The target is an NADP-dependent oxidoreductase domain-containing protein from Obtectomera.

Target sequence: MSKLWSTYHRTDLVEVACRKSLETMGLDYFDLYMIHNPMSFKEGPDPIPKIANVLQYSEHDFLDAWFGMEQLVTKQLVKSIGVSNFNAAQLQRLLDKARIKPVVNQVECHPYLTQQKLDQFCSENNIKLSCFGVLGSKGTPLEYKGSNNPVLDDPLVQVMAAGLNVTPAQLLIRYKS

Starting minibinder: SMLLKYQIAQLIEKYLSPHQQRYWKRELQDEYDYAKNLSDEDYMEAMKDFFIELIQFIIPKLDAEANQ

All structures and binding outcomes here are predicted by computation, and none is measured.

## Candidate 1: H19Q

Binder H19, in helix 2, rests against target Q56 and Y57 and hydrogen-bonds to the Y57 backbone. Under H19Q, predicted affinity for the target holds steady. Glutamine keeps the bond and the packing with Y57, which probably makes it an adequate substitute. The starting design remains the parent.

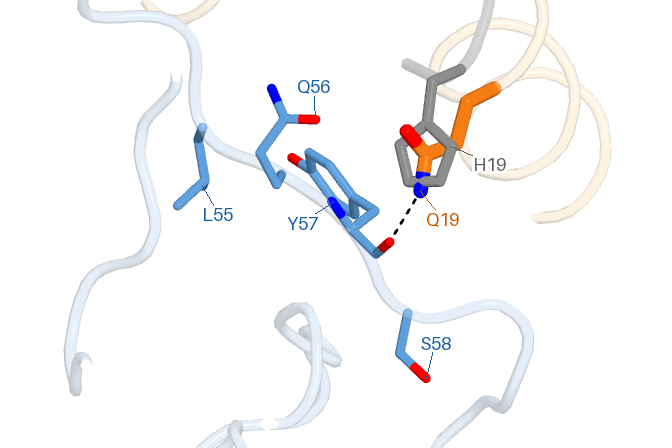
H19Q, with the old side chain in gray, the new one in orange and target L55, Q56, Y57 and S58 in blue. The close-ups each come from a single predicted structure, whose polar contacts are dashed; only those that persist from model to model count as bonds in the text.

## Candidate 2: L11Q, I52T

Binder L11 in helix 1 touches target L156 and V157, while I52 in helix 3 touches target V166. Predicted affinity following these swaps turns out far lower. The binder cannot be placed reliably. Both swaps put polar groups against nonpolar side chains, a likely cost, though their shares cannot be separated.

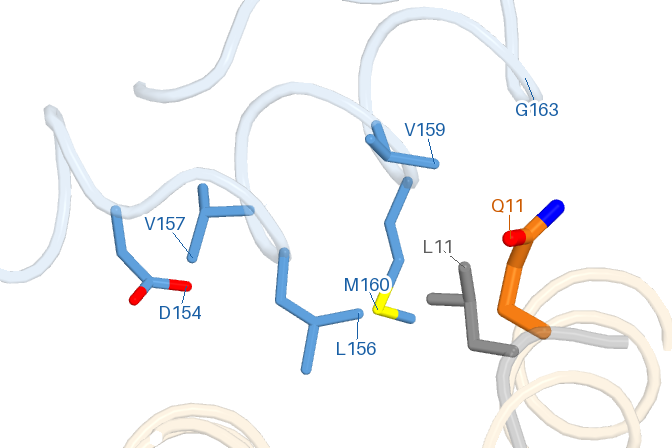
L11Q beside target L156, V157 and M160.

## Candidate 3: L11G, K14E, F51M

Binder L11 changes along with K14, which salt-bridges to target D154, and helix 3's F51, which sits among target V157, M160, A161, L164 and V166. As a result of the swaps, modelled affinity decreases. The new contacts are uncertain. Lost hydrophobic bulk and an acid facing D154 could each contribute.

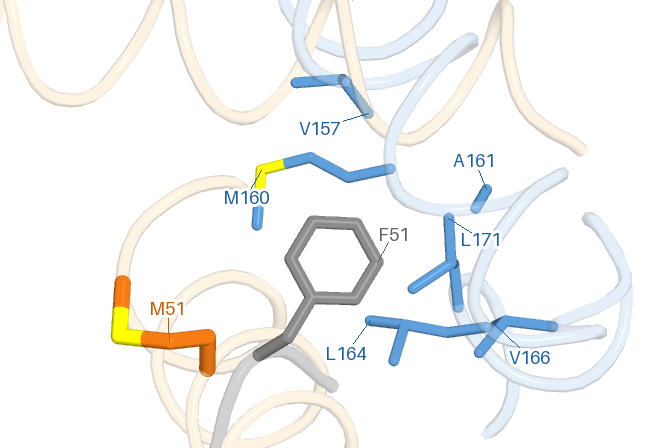
F51M laid onto the parent's pose, among target V157, M160, L164 and V166.

## Candidate 4: S17L, F51M, E65D

F51M recurs with swaps at the binder's loop residue S17 and helix 3's E65, which only graze target V54 and N53, respectively. Under this set, computed affinity goes down. No dependable complex emerges. Losing the well-packed F51 ring is the likeliest cause, but it is not tested alone.

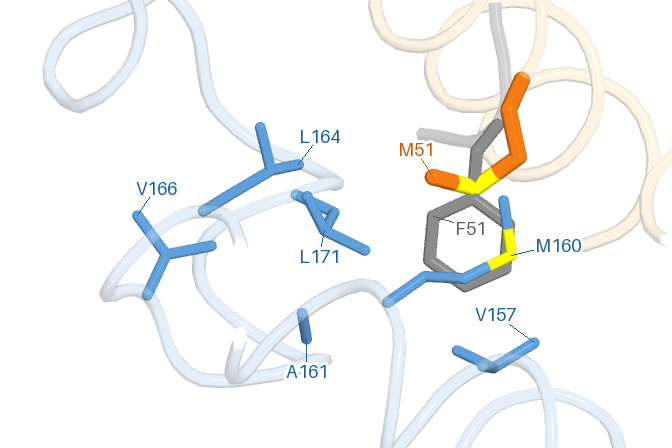
F51M with target M160, A161, L164 and L171.

## Candidate 5: L62Y

Binder L62, late in helix 3, leans on target P150. Predicted affinity following L62Y turns out essentially unchanged, and the parent stays. Tyrosine reaches target V151 as well as P150, while binder D63 loses its hydrogen bond to target N149. The gain and loss may cancel.

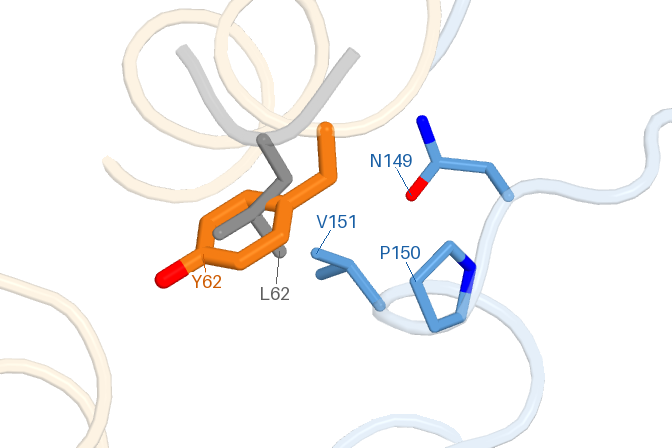
L62Y next to target N149, P150 and V151.

## Candidate 6: I52L

Binder I52 lies against target V166. As a result of I52L, expected affinity decreases. The binder's placement becomes uncertain. Leucine matches isoleucine in size and is similarly nonpolar, so the site appears sensitive to where the side chain branches.

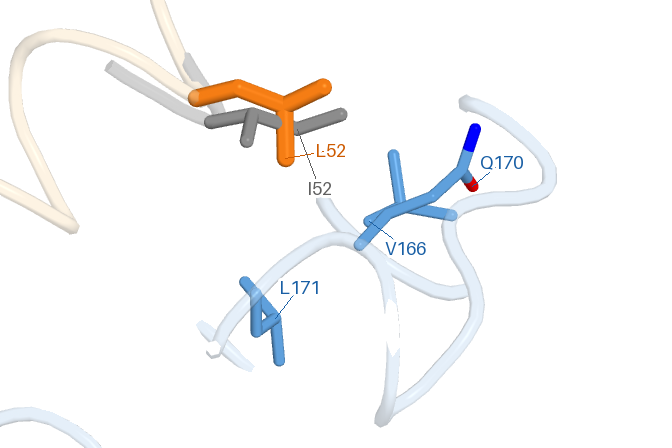
I52L near target V166, Q170 and L171.

## Candidate 7: K14N, Q20F, I59W

Binder K14 pairs with target D154, and Q20 in helix 2 touches target V54 and Y57. In helix 3, I59 meets target Y144 and N149, its backbone hydrogen-bonding to the latter. Under these swaps, predicted affinity goes down. Without a trustworthy pose, the lost charge pair and crowding by the new rings are both possible explanations.

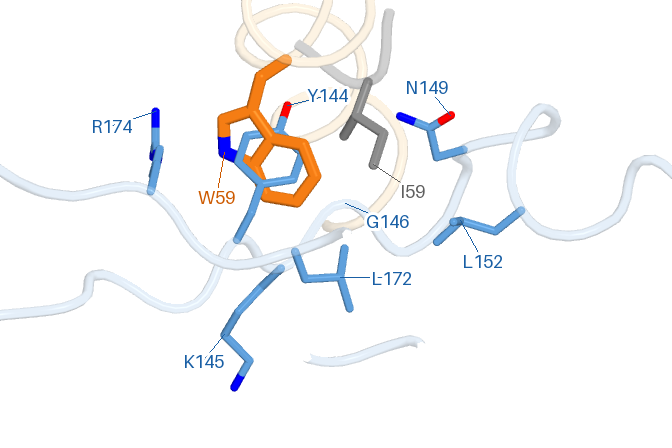
I59W laid onto the parent's pose, near target Y144, N149 and L172.

## Candidate 8: Y15F, F51M, E65Q

Binder Y15 in helix 1 contacts target V151 and hydrogen-bonds to D154; F51 fills its hydrophobic site, and E65 skims target N53. Modelled affinity following the swaps turns out lower. The bound arrangement is unresolved. Every candidate carrying F51M has now fallen, casting suspicion on it, although removing the Y15 hydroxyl could also matter.

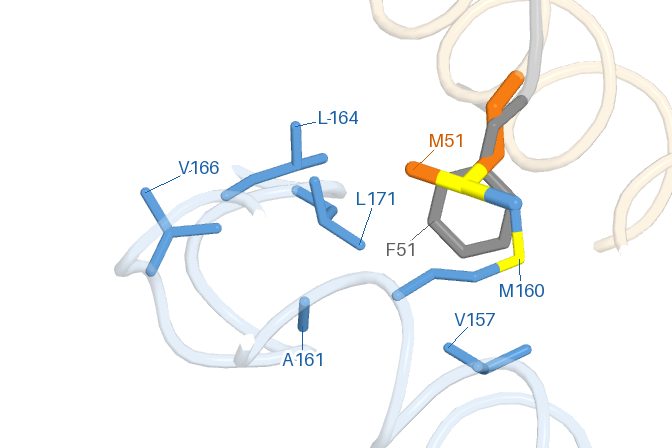
F51M surrounded by target V157, M160, L164 and V166.

## Candidate 9: H19N

Binder H19, which touches target Q56 and Y57, now becomes asparagine. As a result of H19N, predicted affinity increases, and this candidate becomes the parent. N19 keeps the bond to the Y57 backbone, and binder Q20 trades contact with target V54 for a hydrogen bond to the target L55 backbone. Glutamine at 19 brought no such bond, so the shorter amide may let its neighbor settle better.

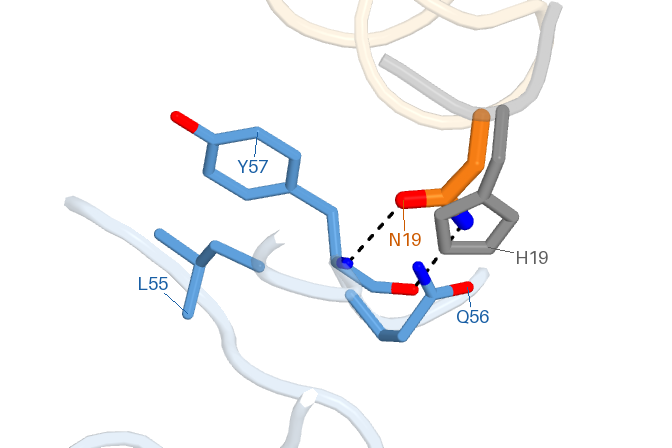
H19N beside target L55, Q56 and Y57.

## Candidate 10: I8S

Binder I8 in helix 1 sits against target M160. Under I8S, computed affinity goes down sharply. No credible docking remains. As the only swap, it suggests that nonpolar cover for M160 matters greatly, though serine may also weaken the helix itself.

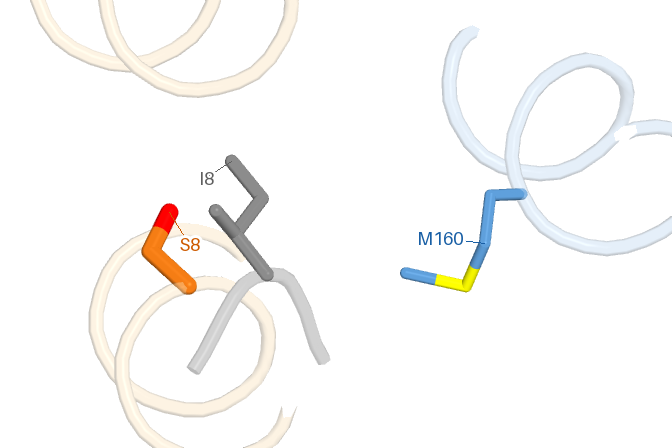
I8S opposite target M160.

## Candidate 11: K14E, K48V, I55R

Binder K14 bridges to target D154. In helix 3, K48 lies along target L164 and V166, and I55 nestles among target V151, V157 and L171. Expected affinity following these swaps turns out lower. The contacts cannot be read reliably. Arginine on a hydrophobic surface and charge reversal beside D154 are both plausible penalties.

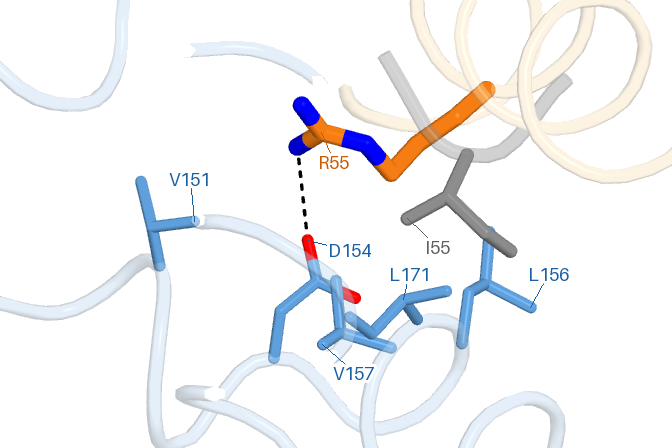
I55R among target V151, V157 and L171.

## Candidate 12: L11K, P60F

Binder L11 covers target L156 and V157, whereas P60 in helix 3 has no consistent partner. As a result of the pair, predicted affinity decreases steeply. The model settles on no clear binding mode. A charge at position 11 seems the likelier problem, echoing the candidate with L11Q, but P60F could also reshape its helix.

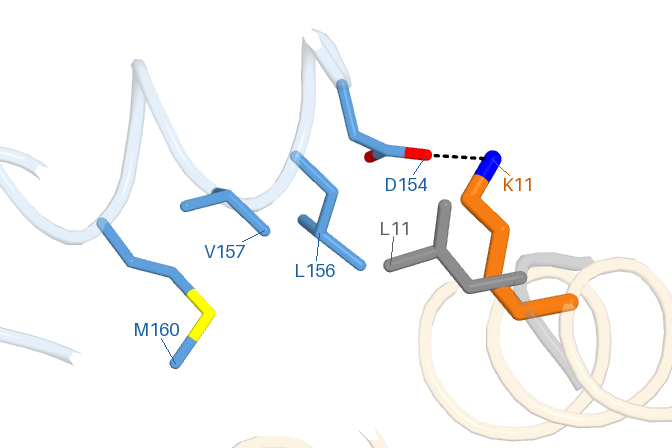
L11K facing target L156, V157 and M160.

## Candidate 13: L4P, D30T

Binder L4, early in helix 1, touches target L164, and D30 in helix 2 salt-bridges to target R93. Under these swaps, modelled affinity goes up, and both pass into the new parent. P4 only brushes target M160. T30 hydrogen-bonds to R93 and adds packing with target A89 and Q90, while binder R26 gains a bond to the target H60 backbone. Threonine's broader fit probably helps, though neither swap is isolated.

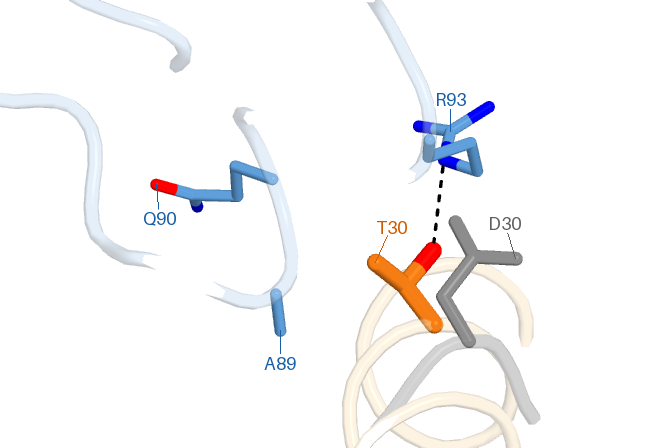
D30T with target A89, Q90 and R93.

## Candidate 14: D63E

Binder D63 in helix 3 hydrogen-bonds to target Y144 and N149. Predicted affinity following D63E turns out about the same, so the parent is kept. The longer glutamate gives up those bonds and only grazes target K145 and N149, while binder F51 picks up target L171. The bonds may be worth little, or the added packing may compensate.

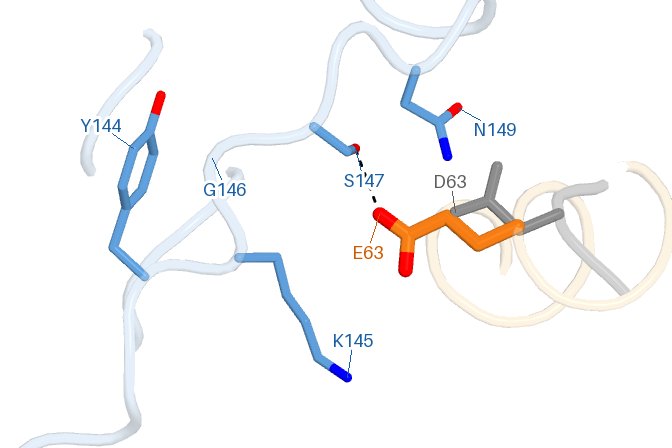
D63E near target Y144, K145 and N149.

## Candidate 15: P60E, K61E, D63E

In binder helix 3, P60 skims target Y144, K61 rests on target V54, and D63 bonds to target Y144 and N149. As a result of swapping all three to glutamate, computed affinity increases, making this the parent. E60 lies against target R174, while E61 and E63 make only faint contact. The binder backbone gains a hydrogen bond from A64 to target N53 and loses that from I59 to N149.

D63E alone was neutral, which points to the other swaps or the combination. Replacing proline may regularize the helix, and an acid may suit the vicinity of R174.

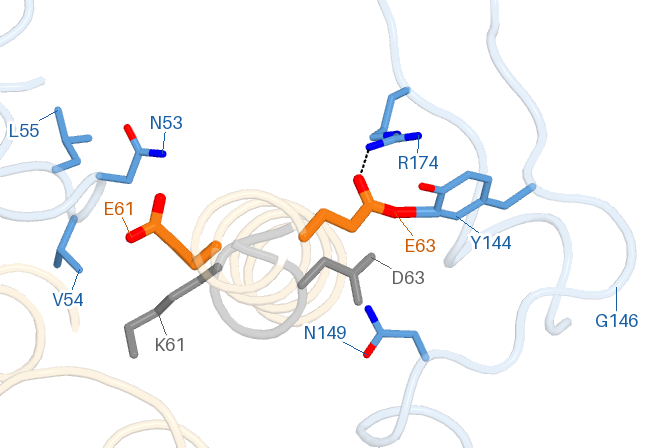
D63E and K61E with target N53, V54, Y144, N149 and R174.

## Candidate 16: F51I, I55W, I59L

Binder F51 spans the target's hydrophobic patch from V157 to L171, I55 touches target V151, V157 and L171, and I59 meets target N149 and V151. Under these swaps, predicted affinity goes down. W55 and L59 both reach target L172, but I51 retains only M160 and L164. Binder I8 loses M160, and L11 shifts from V157 to M160. Redistributing the bulk seems to disturb how helices 1 and 3 share the patch.

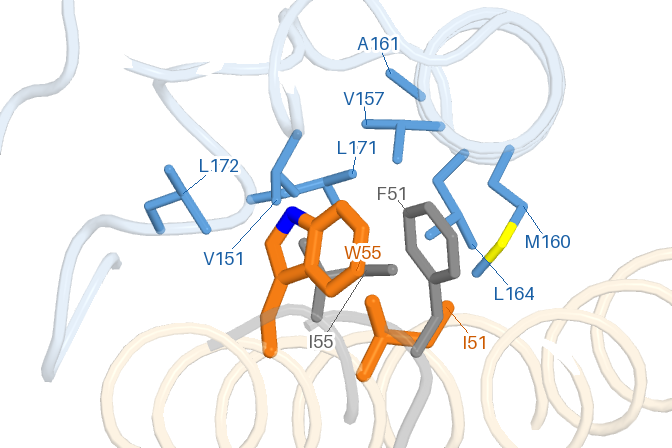
F51I and I55W against target V151, V157, M160, L164 and L172.

## Candidate 17: I8Q, L11R, F57Y

Binder I8 and L11 cover target M160, L156 and V157, and F57 in helix 3 touches target L55 and Y57. Modelled affinity following the swaps turns out far lower. The binder shifts: Q8 and R11 find no stable partners, its Q7 and Q10 lose their packing, and the new tyrosine makes only glancing contact. Helix 1 probably lets go because its nonpolar face is lost, consistent with I8S.

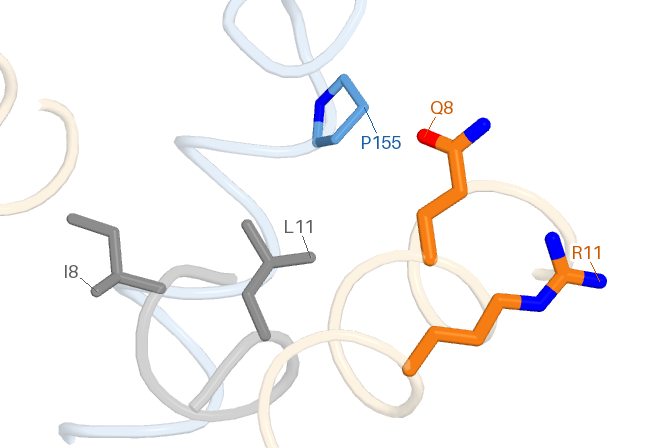
L11R and I8Q near target P155, with the parent laid onto the new pose.

## Candidate 18: T30Y, A64E

Binder T30 fits against target A89, Q90 and R93, and the A64 backbone bonds to target N53. As a result of these swaps, expected affinity decreases. E64 gains a salt bridge to target K50, but Y30 touches only R93, and binder R26 loses its links to target H60 and D61. Tyrosine may be too large here, though A64E could share the blame.

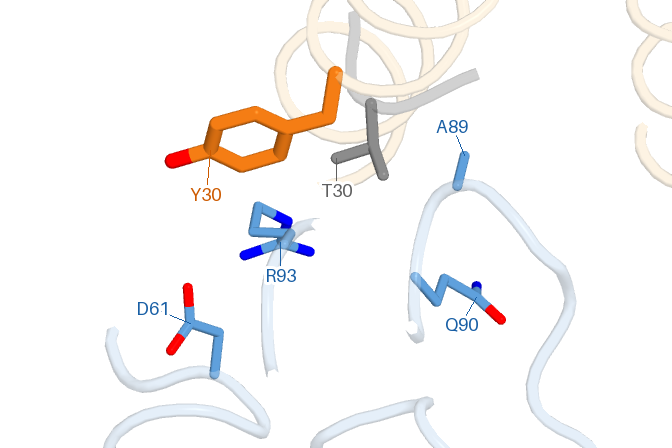
T30Y beside target D61, A89, Q90 and R93.

## The resulting design

Candidate 15 is the best overall, with predicted binding far better than the start. It carries L4P, H19N, D30T, P60E, K61E and D63E.

Final sequence: SMLPKYQIAQLIEKYLSPNQQRYWKRELQTEYDYAKNLSDEDYMEAMKDFFIELIQFIIEELEAEANQ

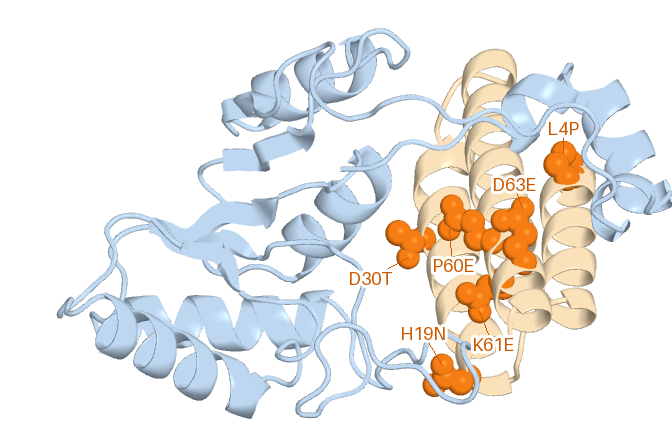
The whole final complex, with the target in pale blue, the binder in pale orange and side chains that differ from the start as orange spheres.

## What this target wants

Above all, the predictions favor a closely fitted nonpolar face over target V151, L156, V157, M160, L164, V166 and L171. Binder I8, L11, F51, I52 and I55 supply it. Single swaps support isoleucine at 8 and 52, while the case for leucine at 11, an aromatic ring at 51 and isoleucine at 55 rests on combined swaps.

Around that face, the favored design uses polar side chains. Binder K14 and Y15 engage target D154, and asparagine at 19 suits the backbone at target Y57 better than histidine or glutamine. A compact threonine at 30 by target R93, and glutamates at 60 and 61, belong to favorable combinations. Binder Y23, W24, E27 and Y34 also sit in the interface but are untested, and positions 62 and 63 tolerate the swaps tried.

The predictions argue against polar or charged residues on the hydrophobic face, and against assuming that one nonpolar shape can replace another there. More tentatively, they disfavor losing the positive charge at 14 or putting a bulky ring at 30.